# Side-chain recognition between a minibinder and a DUF4274 protein

The target is a DUF4274 domain-containing protein from Bacillaceae.

Target sequence: MDKQNINVLEQLLYYTDKINILSHLSKMDNPLMLHFFAANYNWNNGFDIPMAILENKTCDFGTGLLMFHYADGFRMLENPNGGTDHSLEHWGYFLNKVYHKLVNKEFKSQKISFDPGLTKVQRYKLQKINPDLPELLISQSPGVVVDIPAI

Starting minibinder sequence: RRRTDEEYVDELRRAAEYLEKLAKNEENLEEVKQLAEQVERAAERGTEAAFDALFRQARYLKRKLRRER

Backbone model:
């Protein structure tokens, strides 16, 4: 990733208000830029921006998987029958959208690999709690392994 | 794996402590407290992805709080 692209991501992450971030993301056609932005996003800033990434036509399957896990999708998988209280309503809505797109393979590409990094013990324990969980949610996704910059 | 859960947690705890010293208003301090709570939950049952997300969140807050000094 060149320095100019890193500067663009830095401007979006730290120096751009939400409305202008959303506008820029809607026009972004570089799946790797979307992936790096999603990885460096501060989740305390809400789910409108992650939803816009997810809905961008160039969003890769690996980026969806990254967002699922970075938004704590593992918690959702551990508690498949758990309800969502009012404080978690936006989290639950986003995670269900990502879950649906991942399971139904509603991404146009699978070119950026993301590995959730579950250990054998973690995988075993999760599969006992949730035996019907889709394997793709806890497995490394297809594509090229990339080095995600810290921004 | 390259790093143990204990190593992740120790680094994140130190980061959260540093960030608490940088926070100058109640909103920023509450955001740092939320990070610290997430670190303790991850210490119990964190995945590698959860730790990576917390490191990136700590980096974000460090940059935000230093800018506001």
């Amino acid at each position: 990733m060149d320095k100019q692209n890193i500067n663009v991501l830095e401007q979006l992450l730290y120096y751009t208000d939400k409305i202008n971030i959303l506008s820029h993301l809607s026009k972004m056609d570089n799946p790797l830029m979307l992936h790096f932005f999603a990885a460096n996003y501060n989740w305390n800033n809400g789910f409108d921006i992650p939803m816009a990434i997810l809905e961008n036509k160039t969003c890769d399957f690996g980026t969806g998987l990254l967002m699922f896990h970075y938004a704590d999708g593992f918690r959702m998988l551990e508690n498949p029958n758990g309800g969502t209280d009012h404080s978690l309503e936006h989290w639950g809505y986003f995670l269900n959208k990502v879950y649906h797109k991942l399971v139904n393979k509603e991404f146009k590409s699978q070119k950026i690999s993301f590995d959730p990094g579950l250990t054998k013990v973690q995988r075993y324990k999760l599969q006992k709690i949730n035996p019907d969980l889709p394997e793709l949610l806890i497995s490394q996704s297809p594509g090229v392994v990339v080095d995600i910059p810290a921004i | 794996r390259r790093r143990t859960d204990e190593e992740y947690v120790d680094e994140l705890r130190r980061a959260a402590e540093y960030l608490e010293k940088l926070a100058k208003n109640e909103e920023n301090l509450e955001e740092v407290k939320q990070l610290a709570e997430q670190v303790e939950r991850a210490a119990e049952r964190g995945t590698e992805a959860a730790f990576d997300a917390l490191f990136r969140q700590a980096r974000y807050l460090k940059r935000k709080l230093r800018r506001e000094r």

Every structure and every effect on binding described here is computed, not measured.

## The asparagine loop and the area around target Y70

The first variant combines the binder edits E31L and D52K and is predicted to impair binding severely. In the starting design, E31 on helix 2 hydrogen-bonds to target loop residues N42 and N44, while D52 on helix 3 rests against target Y70. Leucine cannot make those side-chain bonds, and lysine reverses a charge. Either could matter, but the variant cannot be placed reliably on the target.

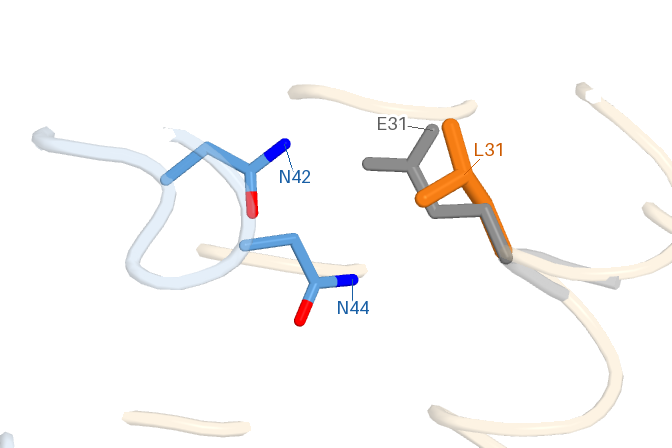
E31L near target N42 and N44, with the variant laid onto the earlier pose; the old side chain is gray, the new one orange and the target's residues blue. Each close-up shows one of several predicted models, with close polar atoms joined by dashes; the text follows the consensus of the predictions, so the two can differ.

With R1A, G46D and R63E, the modelled interaction gets much weaker, again with no dependable binding geometry. R1 has no lasting contact, but the backbone of G46 hydrogen-bonds to target Q122, and R63 lies against target Y14 and forms a salt bridge with target E10. Glutamate would probably repel that partner, and aspartate may strain a loop shaped around glycine.

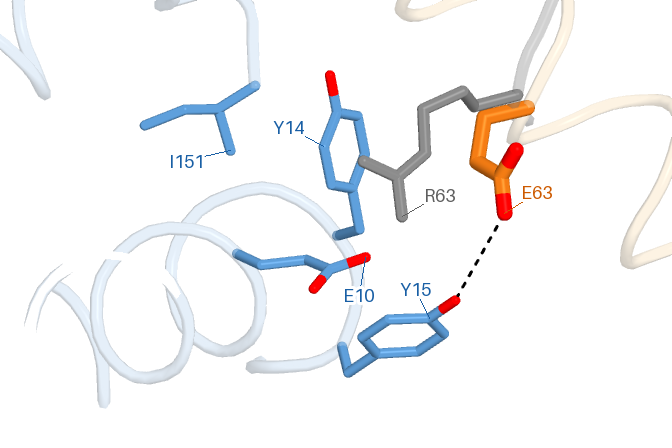
R63E beside target E10, Y14, Y15 and I151.

Together, L35F, A50Q and D52Q are predicted to improve binding. Q50 reaches target D72 with a hydrogen bond unavailable to alanine. Q52 keeps the contact with target Y70 while shedding a negative charge, and position 35 has no consistent partner before or after. Elsewhere, binder Q57 gains a hydrogen bond to target N42, and binder A49 lets go of target P116. Neutral amides may suit the surroundings of target D72, although no edit is isolated. This variant becomes the best design so far.

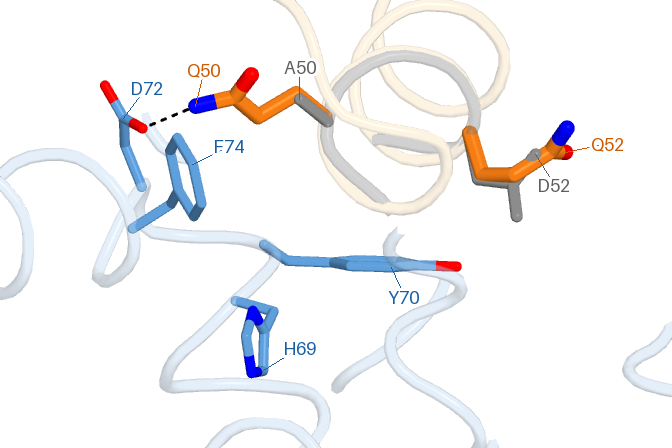
A50Q and D52Q with target H69, Y70, D72 and F74.

## Helix 3 and its neighbours on helix 2

Adding A53S and R56A is predicted to be harmless, though no gain, and the edits are not kept. R56 hydrogen-bonds to target N40 and to the backbone of target I148 and P149, whereas alanine merely rests against target N40. New hydrogen bonds may compensate: S53 reaches the backbone of target Y70, and binder R59 takes over at target N40.

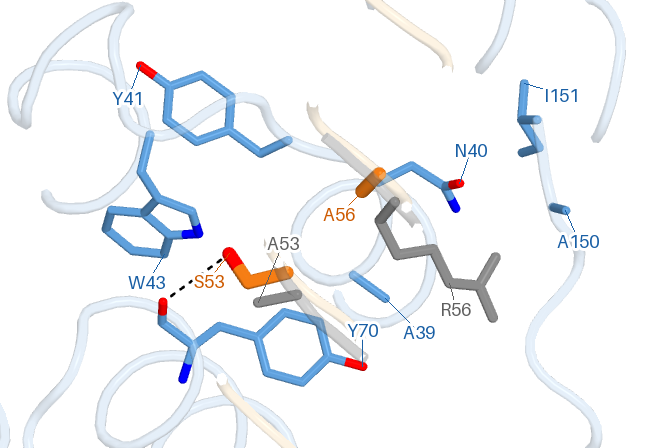
R56A and A53S among target A39, N40, Y70, A150 and I151.

The pair Q34D and L61F is predicted to diminish binding relative to the best design so far. Q34 only brushes target N44, and the shorter aspartate has no persistent contact. Phenylalanine grazes target N42 and N44, adding little to leucine's glancing contact. Binder E31 loses its hydrogen bond to target N42, so the added charge or bulk may unsettle the fit at this loop.

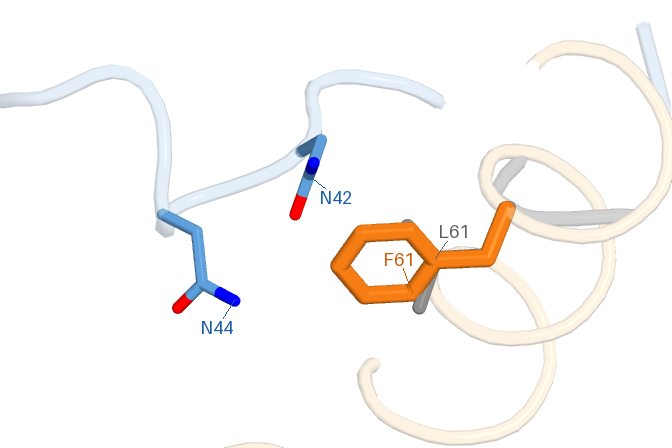
L61F next to target N42 and N44.

A variant carrying Q34Y, R56S and Y60P is predicted to be very harmful to binding. Y34 gains contact with target N44, but S56 trades arginine's long-reaching hydrogen bonds for a bond to the backbone of target A39. Proline still meets target Y14 and N42, yet lacks the bonds of Y60 to target N45 and the backbone of target L13. Since proline also tends to distort a helix, it is a plausible main cause, though not tested alone.

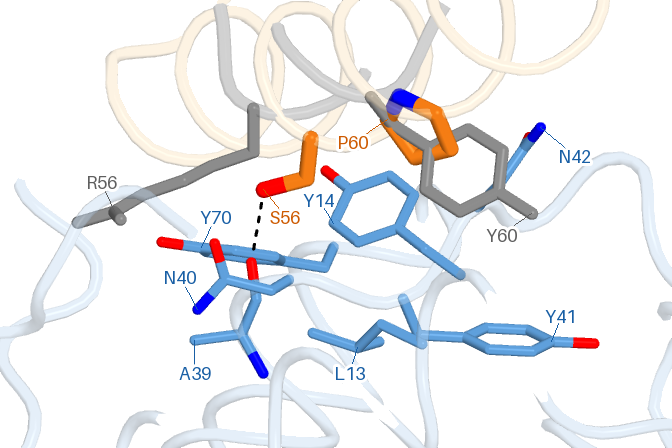
R56S and Y60P facing target L13, Y14, A39, N40 and N42.

## Charged and polar positions across the binding face

When R45H and L61S are introduced, the modelled interaction gets weaker. R45, in a binder loop, forms a salt bridge with target E78. Histidine, shorter and mostly uncharged, loses it and only skims target F74. S61 stays as marginal to target N42 as leucine, but binder E31 and Q57 both lose their hydrogen bonds to that asparagine. Losses at either site could account for the result.

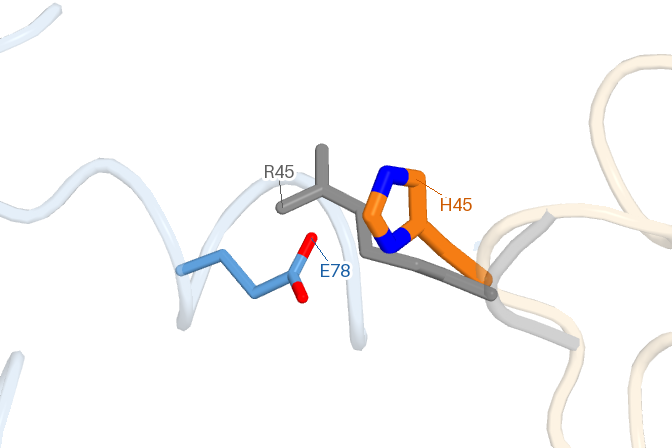
R45H with target E78.

The edits Q38S, Q52D and R66E leave predicted binding about the same and are not carried forward. Serine gives up the hydrogen bond from Q38 to target N44, D52 lies against target Y70 as glutamine does, and position 66 stays out of regular contact. Because this variant restores the original aspartate at no evident cost, D52Q may have contributed little to the earlier gain.

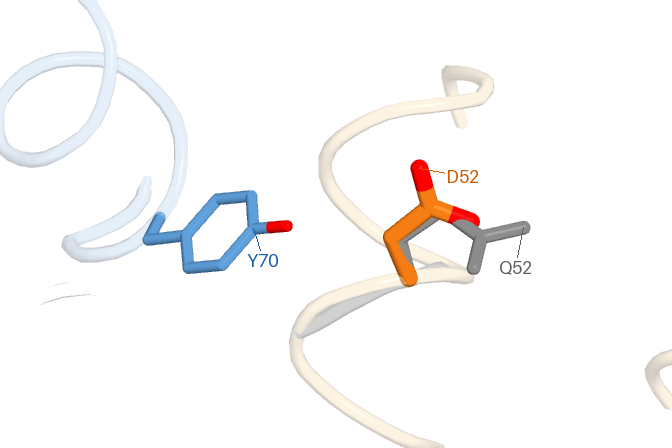
Q52D against target Y70.

Combining R56K with R63V is predicted to impair binding. Lysine keeps the positive charge and touches target A39 and N40, but makes none of the hydrogen bonds of arginine's broad guanidinium group. Valine retains contact with target Y14 and loses the salt bridge to target E10. Binder E31 and Q57 also stop bonding to target N42. Since replacing R56 is tolerated alongside A53S, the lost salt bridge or the absence of compensating bonds may be the difference.

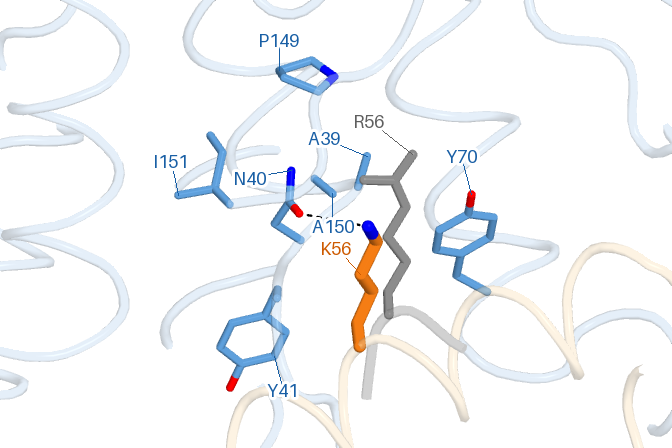
R56K near target A39, N40, Y70 and P149.

## Helix 2 opposite the asparagine loop and target D72

The next variant, E31Q with Q38R, is predicted to boost binding. Q31 keeps glutamate's hydrogen bond to target N42, adds target N45 as a partner, and bonds through its own backbone to target N44. An amide both donates and accepts hydrogen bonds, which may suit this cluster of asparagines. R38 leaves target N44 to form a salt bridge with target D72 and a hydrogen bond to the backbone of target Y70.

Around them, binder Q34 and Q57 engage target N44, and binder A49 returns to target P116. Binder Q50 loses its bond to target D72, as does Y60 to target N45. The credit cannot be divided between the edits, and both pass into the new best design so far.

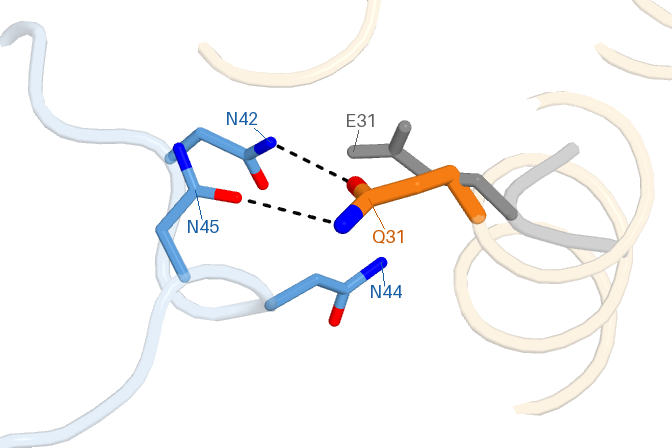
E31Q with target N42, N44 and N45.

## Along helix 3

E48D and K64V are predicted to be harmless but no more, and the best design so far stands. Aspartate lies against target G117 just as glutamate does, while valine sits more closely against target Y14 than lysine. Binder R41 gains a salt bridge to target D72 and binder R59 loses its close fit against target I151, changes that may offset each other.

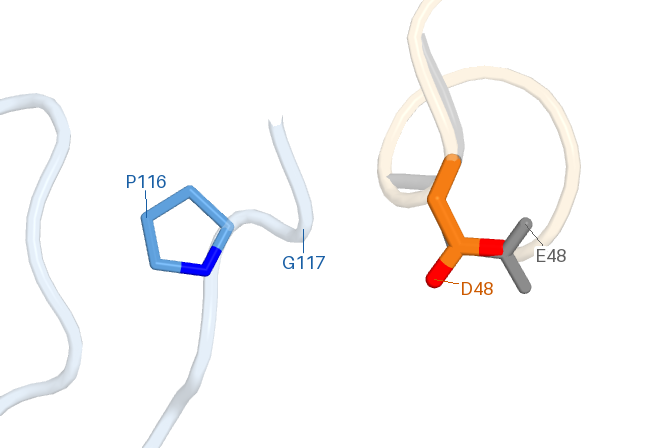
E48D beside target P116 and G117.

The modelled interaction weakens with N25G and L61F. Position 25 makes no sustained contact in either form, and position 61 remains at the fringe of target N42, so their own contacts do not explain the outcome. Elsewhere, binder Y60 and R67 lose hydrogen bonds to the backbone of target L13 and Y14, respectively, although R67 gains a salt bridge to target E10. The effect may be indirect.

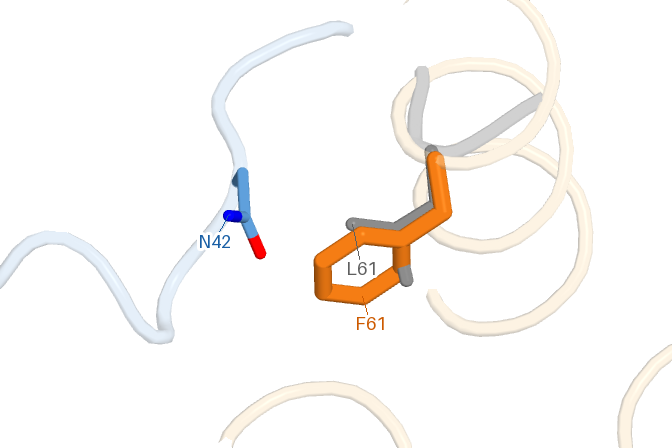
L61F near target N42.

Pairing R56S with L61F is also predicted to diminish binding. Serine bonds to the backbone of target A39 but lacks arginine's bonds to target N40, I148 and P149, and F61 only brushes target N44. Binder R59 steps in at target N40, but Q31 loses its hydrogen bonds to the asparagine loop. Every variant containing L61F fares worse, which casts suspicion on that edit without isolating it.

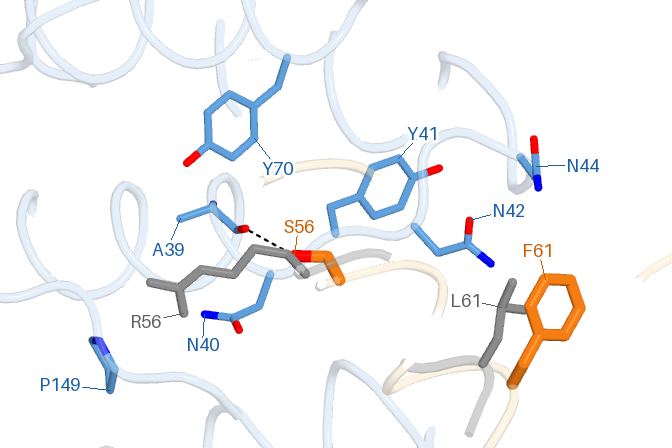
R56S and L61F with target A39, N40, N42, N44 and P149.

The combination of Q34D, A53S and R56S is predicted to be harmful. D34 has looser contact with target N44 than glutamine has, while S53 and S56 bond to the backbone of target Y70 and A39, respectively. Binder R59 again reaches target N40. This resembles the tolerated pairing of A53S and R56A, but here Q31 loses its bonds to target N42, N44 and N45, a cost that the new bonds may be unable to cover.

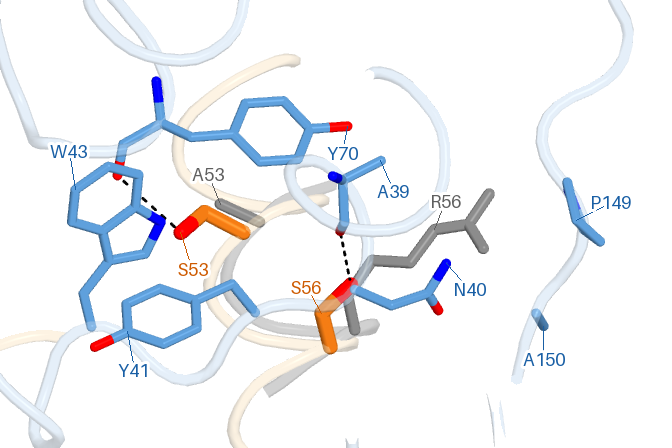
R56S and A53S among target A39, N40, W43, Y70 and P149.

## Around the turn into helix 3

With R41H, T47K and E48D, predicted binding is greatly impaired, and no trustworthy placement emerges. Histidine might be expected to ease the repulsion between binder R41 and target R75, and E48D is tolerated in an earlier variant. That points tentatively to T47K: threonine nestles against target F74 and L118, a hydrophobic patch likely to disfavor a long, charged lysine.

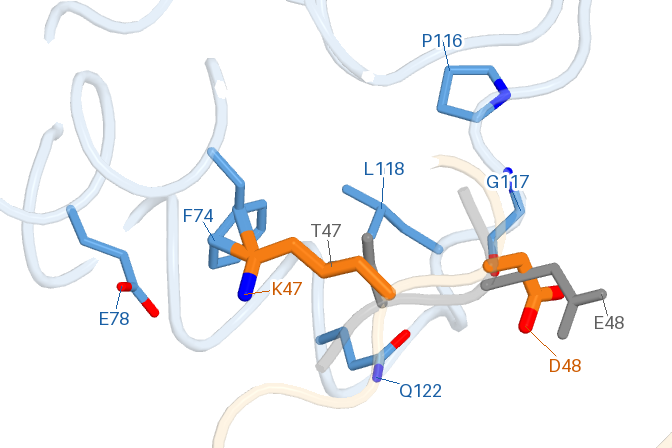
T47K and E48D near target F74, E78, G117 and L118.

The edits E48L, A53N and Q57S make the modelled interaction weaker. L48 and N53 preserve the contacts with target G117 and Y70, but serine lacks the hydrogen bonds of Q57 to target N42 and N44. Binder R38 also loses its hold on target Y70 and D72, perhaps because the larger residue at position 53 crowds it, and binder R45 moves close to the like-charged target R75.

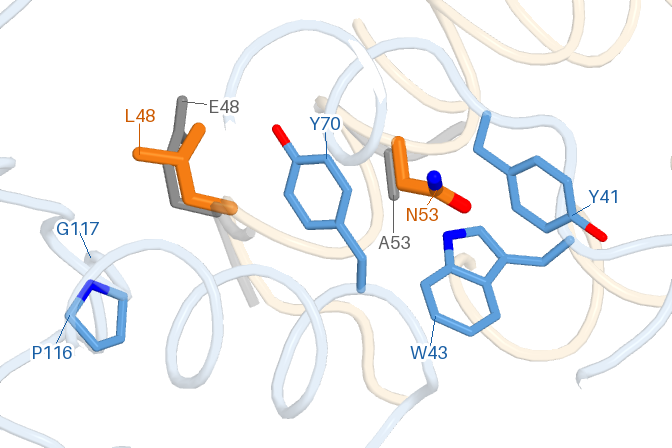
A53N and E48L with target W43, Y70, P116 and G117.

## The interface as a whole

The best design overall carries E31Q, L35F, Q38R, A50Q and D52Q, and its modelled interaction is much stronger than that of the starting design.

Final sequence: RRRTDEEYVDELRRAAEYLEKLAKNEENLEQVKQFAERVERAAERGTEAQFQALFRQARYLKRKLRRER

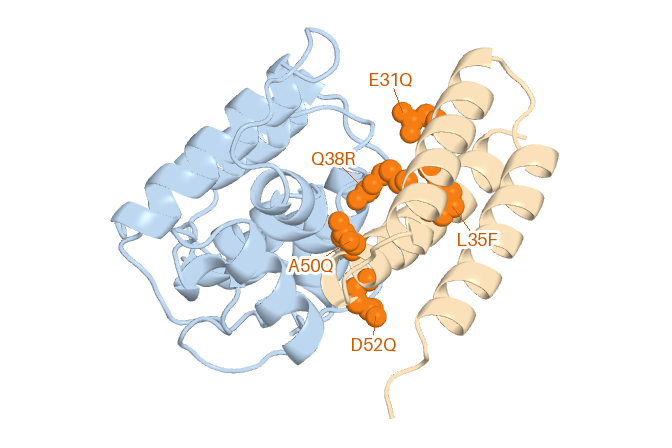
The final complex, with the target pale blue, the binder pale orange and the side chains that differ from the start as orange spheres.

The predictions favor glutamines at binder positions 31, 34 and 57, facing the target loop of N42, N44 and N45. They favor arginines at 38, 45 and 63, opposite target D72, E78 and E10. Compact binder residues fit the close approaches: G46 by target Q122, T47 against target F74 and L118, and A49 and A53 against target Y70. Along helix 3, the long side chains of R56, R59, Y60 and R67 hydrogen-bond to the target's backbone, although R56 can give way to alanine in one variant with S53.

Binder positions 52, 64 and 66 appear more forgiving. Judging from edits made in combination, the predictions argue against proline within helix 3, an acid opposite target E10, lysine at 47, aspartate at 34 or 46, and replacing L61. They also disfavor side chains at 31 and 57 that are too nonpolar or too short to bond with the target's asparagines.